Mutations in a minibinder against a Brevibacillus JAB domain-containing protein

The target is a JAB domain-containing protein from Brevibacillus.

Target sequence: MFPDLLGEPFGFKHTKTCLDRKVAKRLLAEAKETFPLEYSALLVGHKASITGHIPMPSAHHTTDAFRWDGSAFFQALQIIRQRELQWLGVLHSHPTAPPVPSAADHRGWHYPQLGYWILGLAGDDPELRLYQWEGGSFLERTFQLYDSPLL

Starting binder: SIQMTIYLQLAPLLTEEEKKRAKAIAENSKSLKSFAEKMLDELSKIDFSSREERGVLGKEGILDILEKMKEFN

Backbone model:
Amino acid sequence: MFPDLLGEPFGFKHTKTCLDRKVAKRLLAEAKETFPLEYSALLVGHKASITGHIPMPSAHHTTDAFRWDGSAFFQALQIIRQRELQWLGVLHSHPTAPPVPSAADHRGWHYPQLGYWILGLAGDDPELRLYQWEGGSFLERTFQLYDSPLL
Amino acid sequence: SIQMTIYLQLAPLLTEEEKKRAKAIAENSKSLKSFAEKMLDELSKIDFSSREERGVLGKEGILDILEKMKEFN
């Protein structure tokens, strides 16, 4: 039996959301390479543990919003299913804004099931935050970084 | 399912009546091709010209996905 494609990382009462440190490093590097443009990626794994990511290229050129390429998104869903993983969230970067949900984020994301991760690049050090859409707004959630063995 | 995931990305662009029909298509279609054909037919009946763009894919992104799904079983 294959797991459901759409995950529920917040659905595990006594388990914190975990992000593999190797994945976090790759997300940061890729976001910096995309600067000053917004970087986006799907975050994947099992249950509450993010073990990988799939970069999501932009489909349009407006300066204050991001939009995914539809073919790339469909391809990503097929990869997630093929690898028997779950879609657990999305990460996108704020190249010059704080890592706090913007008006555009509020218009684009209403899915309480998945994690909404924002990587801020504006400060002296990068800052990563996790949000959950709940009751009409984003609520900040805690997470842990962990080191995957051997991999 | 992929079908339900695509429905969820489309839903912000739809009225409540349209969501009911689209959700049923996603729940009842056994293949990606059947889902895409039925969903494209449903969307052809809708005038999106006055609707605010929402979501990270938009109408054009969704249509692109559906056209590609027609190549699958």

All structures and binding effects described here are computed predictions, not experimental observations.

With Thr5Val/Gly55Thr in place, the binder is predicted to engage the target better than the starting design. In helix 1, Val5 keeps threonine's contacts with target Leu77 and Trp87 and adds Leu5 and Phe73, while loop residue 55 loses its backbone hydrogen bond to target Arg67. Replacing a hydroxyl with a methyl plausibly suits the hydrophobic patch, although neither mutation is tested alone. This mutant becomes the current lead.

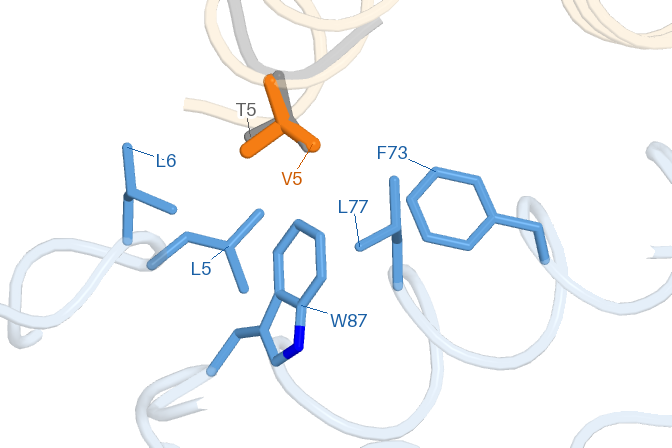
Thr5Val near target Leu5, Phe73, Leu77 and Trp87, with the old side chain gray, the new one orange and target residues blue. Only one of the repeated predictions is pictured each time, with dashes for its possible hydrogen bonds; a bond that most other predictions lack is treated as absent in the text.

The binder bearing Ile2Leu/Leu8Val is predicted to stick far worse than the current lead. In helix 1, Leu2 loses isoleucine's contacts with target Phe74 and Gln78, and binder Leu32 also leaves Phe74. Val8 rests against target Tyr111, but apparently cannot compensate.

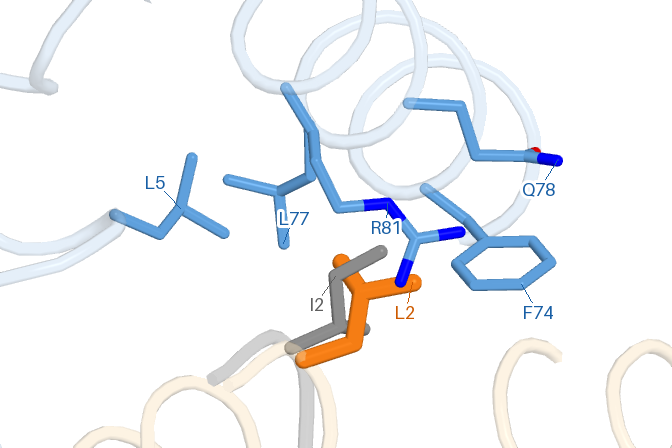
Ile2Leu with target Leu5, Phe74, Leu77, Gln78 and Arg81.

In terms of predicted binding, Pro12Arg/Ile65Leu is a large step backward. Arg12 hydrogen-bonds to the backbone of target Arg107, and Leu65 in helix 4 adds target Phe73 to its Gly70 and Phe74 contacts. Binder Ile2 loses target Phe74, but the contacts are mostly gains and do not explain the result.

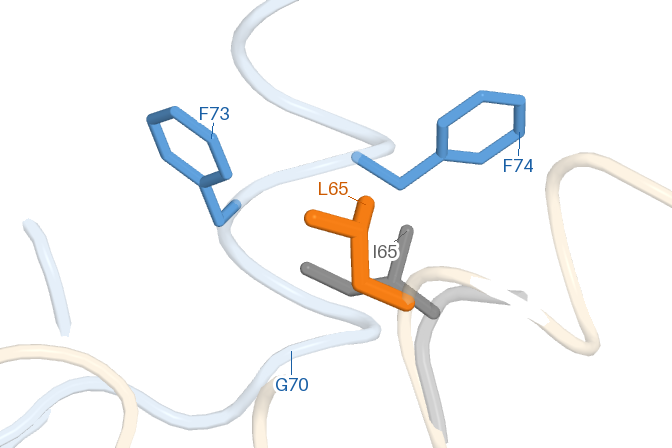
Ile65Leu with target Gly70, Phe73 and Phe74.

Arg54Trp/Met69Ile is modeled next, and it appears to impair binding severely. Trp54 lies against target Arg107 and Gly108, and Ile69 still meets target Phe74. However, binder Glu53 loses its salt bridge to target Arg67, and binder Val56 and Lys68 lose target Gly108 and Phe74, respectively. The bulky indole may disturb the binder's loop.

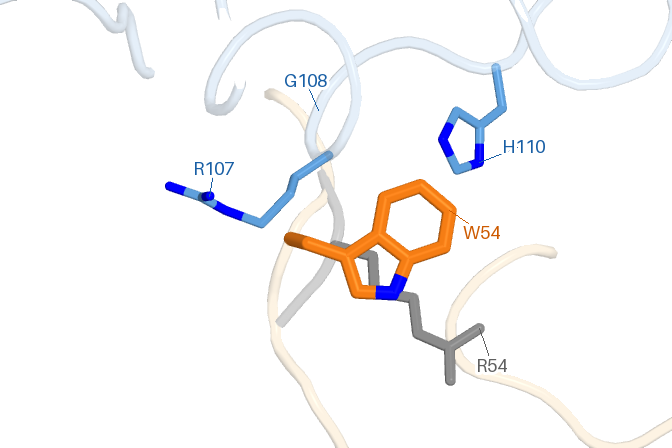
Arg54Trp with target Arg107, Gly108 and His110.

Predicted binding after Leu8Tyr/Ile65Glu deteriorates sharply, and no reliable complex emerges. Binder Ile65 sits against target Gly70 and Phe74, where burying a carboxylate would probably be costly. Tyr8 may also contribute.

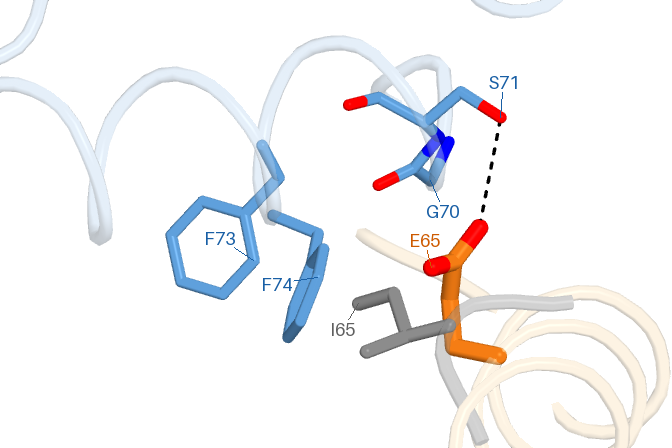
Ile65Glu with target Gly70, Ser71, Phe73 and Phe74.

When Lys68Gly/Met69Ser is introduced, predicted binding is greatly weakened, and the binder cannot be placed with confidence. Both original side chains cover target Phe74, with lysine also touching Ser71. Shortening them likely exposes the ring, and glycine may destabilize helix 4.

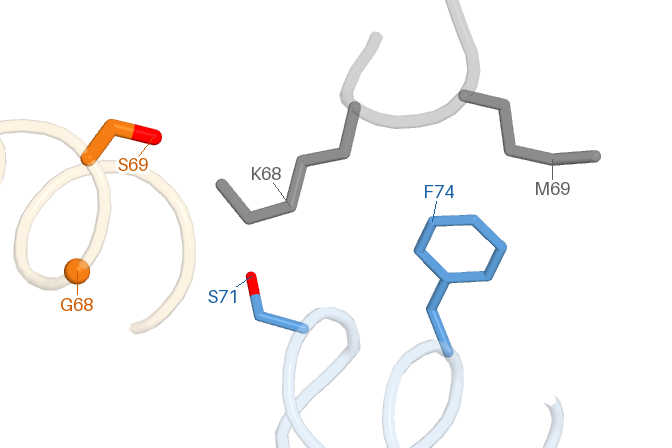
Lys68Gly/Met69Ser laid onto the earlier pose, with target Ser71 and Phe74.

With Leu8Gln/Met69Phe in place, the target is predicted to be engaged better than by the current lead. Phe69 reaches target Phe2 and Leu77 as well as Phe74, and Gln8 settles against target Tyr111. The pose shifts: binder Ile2 trades target Phe74 and Gln78 for Trp87, while binder Ser1 and Val5 gain target Tyr111, the former through a backbone hydrogen bond. The new ring may fill the hydrophobic surface more fully. Both mutations are carried forward.

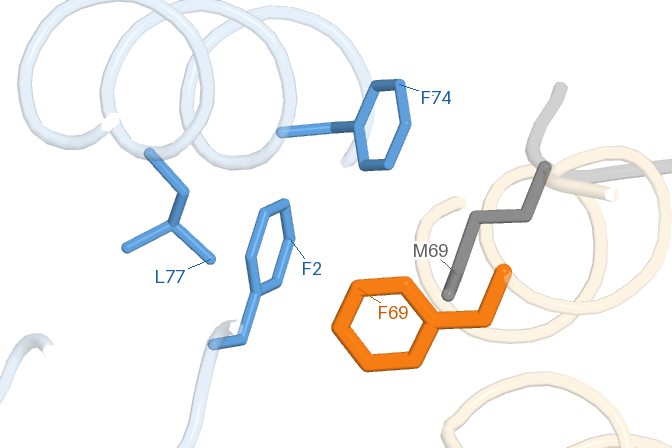
Met69Phe with target Phe2, Phe74 and Leu77.

The binder bearing Met4Ile/Phe69Ile is expected to bind worse than the current lead. Ile4 loses methionine's contact with target Tyr111, and Ile69 retains only target Phe74. Helix 1 slips back toward its earlier contacts, suggesting that these shorter, branched side chains support the shifted pose poorly.

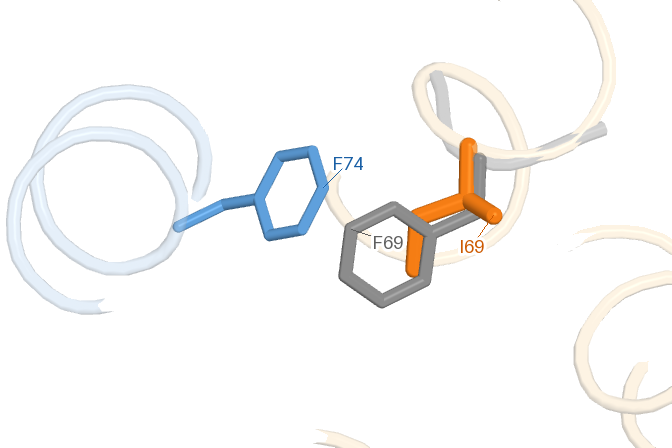
Phe69Ile with target Phe74, the old binder laid onto the new pose.

For predicted binding, Val56Asn/Lys68Glu is a major step backward. Binder Val56 packs against target Phe66, Trp68 and Gly108 and forms backbone hydrogen bonds with the latter two, whereas Asn56 holds no stable contact. The binder docks differently, with Glu68 forming a salt bridge to target Arg81. Valine's hydrophobic bulk and preference for an extended backbone may help secure the original pairing.

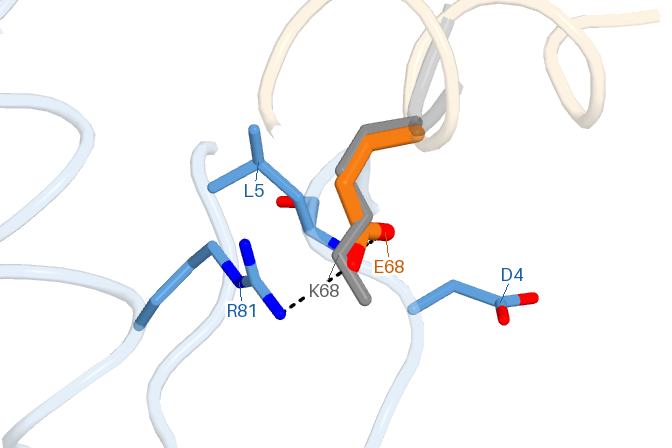
Lys68Glu with target Asp4, Leu5 and Arg81, the old binder laid onto the new pose.

Modeling Leu32Phe/Phe69Met suggests that binding is about unchanged. Met69 keeps only target Phe74, which Phe32 in helix 3 now also contacts, and helix 1 returns toward its earlier position. One ring may compensate for the other, so phenylalanine at binder position 69 appears dispensable in this combination. The current lead is retained.

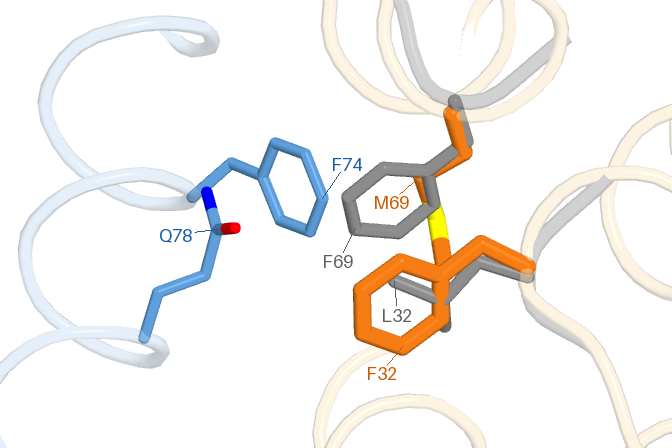
Phe69Met and Leu32Phe with target Phe74 and Gln78, the old binder laid onto the new pose.

Computed binding after Gly58Pro/Lys68Tyr falls steeply. The binder adopts a different pose, in which residue 68 leaves target Ser71 and Phe74 for Leu5. Binder Gly58 only grazes target Arg67, but a rigid proline there could distort the adjoining contact loop.

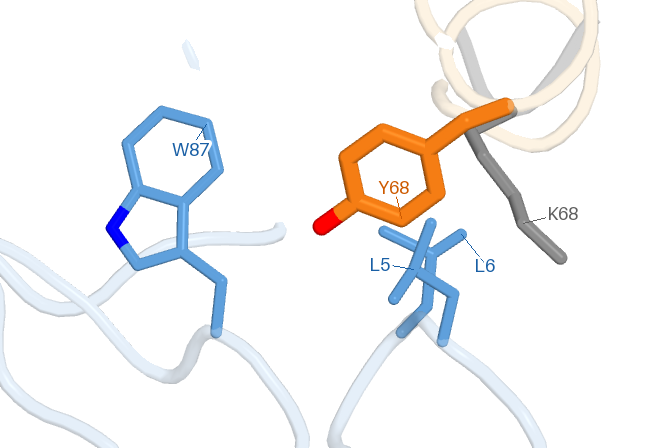
Lys68Tyr with target Leu5, Leu6 and Trp87, the old binder laid onto the new pose.

Introducing Ser1Asn/Leu32Phe greatly weakens predicted binding. The pose shifts, Phe32 meets target Phe74, and binder residues 1, 5 and 8 all lose target Tyr111. Since Leu32Phe is tolerated alongside Met69, the cause may be Asn1 or crowding between binder Phe32 and Phe69.

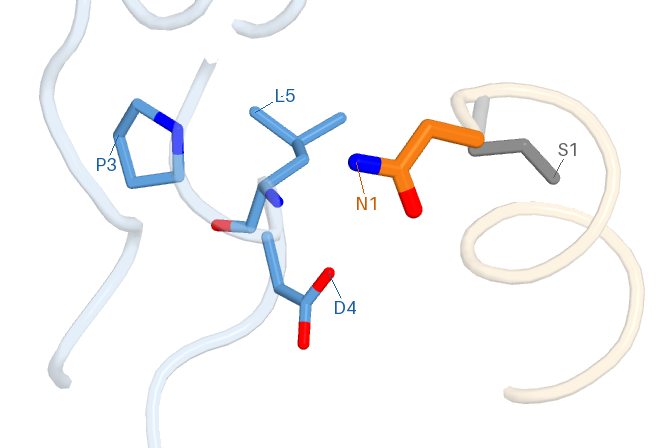
Ser1Asn with target Pro3, Asp4 and Leu5, the old binder laid onto the new pose.

With Gln9Arg/Thr55Ile in place, modeled engagement is far worse, and no dependable pose is found. In the current lead, Gln9 hydrogen-bonds to the backbone of target Gly108, while Thr55 touches that glycine and has regained the backbone bond to target Arg67. Larger side chains may fit poorly here, and arginine would add positive charge near target Arg107.

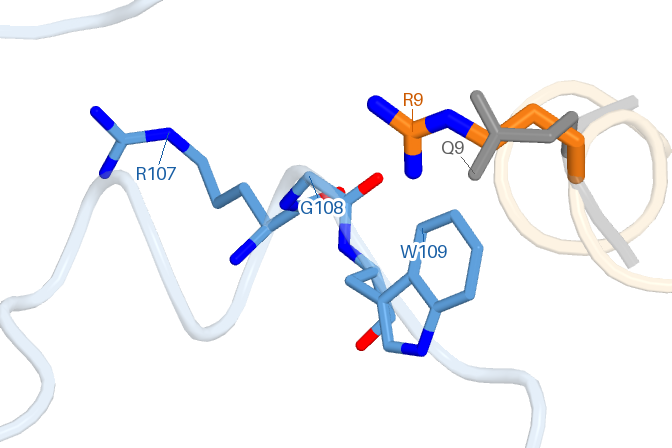
Gln9Arg laid onto the earlier pose, with target Arg107, Gly108 and Trp109.

The binder bearing Arg54Glu/Phe72Leu is predicted to stick better than the current lead. Binder Arg54 lies close to the like-charged target Arg67, whereas Glu54 only brushes Arg67, Arg107 and Gly108. Leu72 keeps target Phe74 but gives up Phe2. With no new salt bridge, relief of repulsion is a plausible explanation, although the two effects are not separated. This mutant takes over as the current lead.

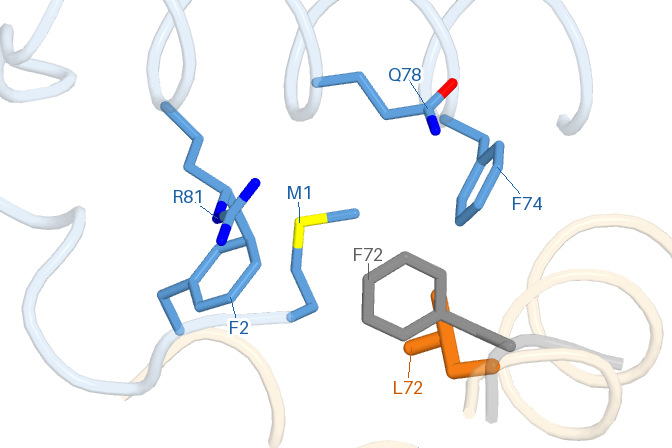
Phe72Leu with target Met1, Phe2, Phe74, Gln78 and Arg81.

In predicted binding, Leu57Gln/Gly61Leu is a large setback, yielding no credible complex. Binder Leu57 rests on target Trp68 and Phe73, a surface probably ill suited to a polar amide. Binder Gly61 in helix 4 faces target Gly70, where leucine may lack room.

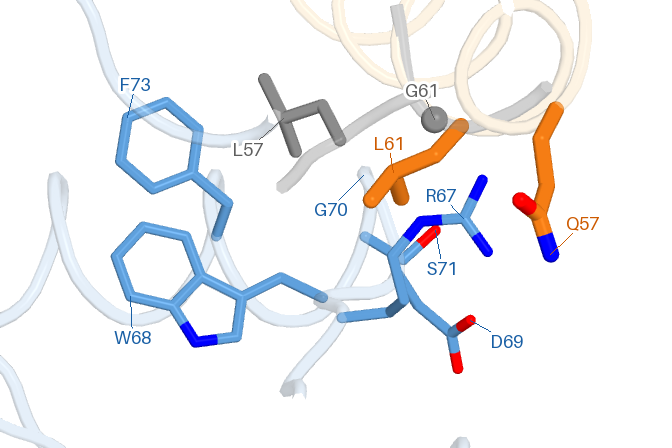
Gly61Leu and Leu57Gln laid onto the earlier pose, with target Arg67 through Ser71 and Phe73.

Ser1Arg/Ile6Tyr, when modeled, appears to impair binding strongly. Arg1 preserves the backbone bond to target Tyr111, and Tyr6 packs against target Phe73. Binder Thr55 loses target Gly108 and binder Asp64 approaches the like-charged target Asp69, but these modest changes do not clearly account for so large a drop.

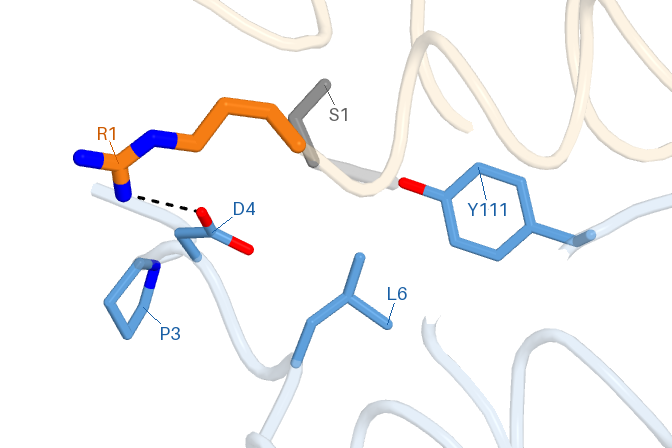
Ser1Arg with target Pro3, Asp4, Leu6 and Tyr111.

Predicted binding after Glu54Gln/Asp64Pro deteriorates greatly, and the binder docks differently, with Gln54 making no steady contact. Binder Asp64 hydrogen-bonds to both the backbone and side chain of target Ser71. Proline cannot reproduce these bonds and may distort helix 4.

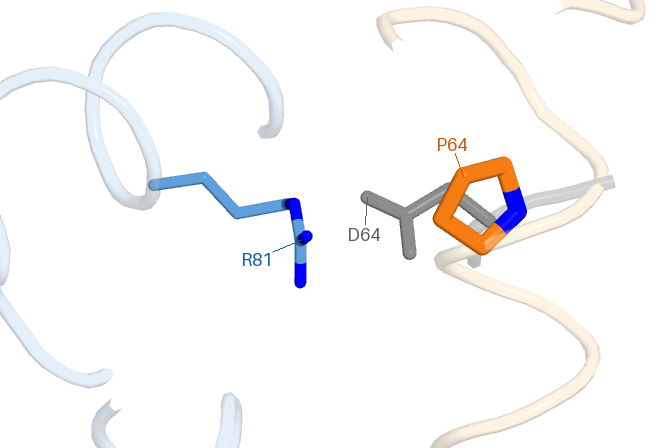
Asp64Pro with target Arg81, the old binder laid onto the new pose.

The best design overall carries Thr5Val/Leu8Gln/Arg54Glu/Gly55Thr/Met69Phe/Phe72Leu. It is predicted to bind far better than the starting design, through a confidently modeled interface.

Final binder: SIQMVIYQQLAPLLTEEEKKRAKAIAENSKSLKSFAEKMLDELSKIDFSSREEETVLGKEGILDILEKFKELN

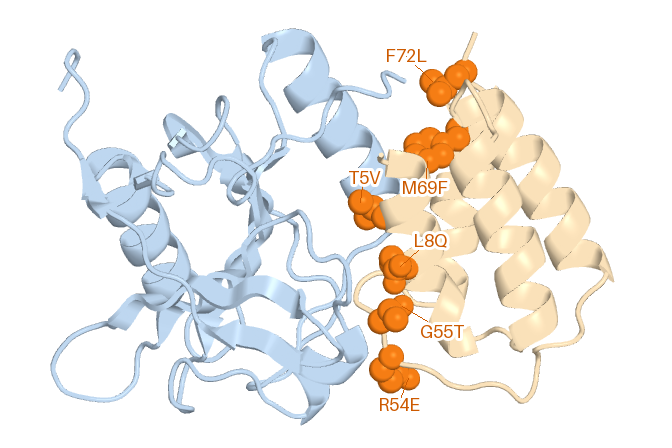
The final complex, with the target pale blue, the binder pale orange and side chains that differ from the start shown as orange spheres.

The predictions favor broad nonpolar coverage of target Phe73, Phe74, Leu77 and Trp87, supplied by binder Ile2, Val5, Ile65, Phe69 and Leu72 and the long side chain of Lys68. They also favor hydrophobic Val56 and Leu57 against target Trp68, with the backbone of binder residues 55 and 56 bonded to target Arg67, Trp68 and Gly108. At the edges, binder Ser1 and Gln8 meet target Tyr111, and polar binder Gln9 and Asp64 hydrogen-bond to target Gly108 and Ser71, respectively. Glutamate appears preferable to arginine at binder position 54, beside the target's arginines.

Because every mutant is a double, individual preferences remain inferences. The models argue against polar replacements at binder positions 56, 57 and 65, shortening 68 and 69 together, isoleucine at 69, proline at 58 or 64, and extra bulk at 9 or 61. Added contacts often accompany weaker predicted binding, so preserving the loop pairing and the fit around target Phe74 appears more useful than simply enlarging side chains.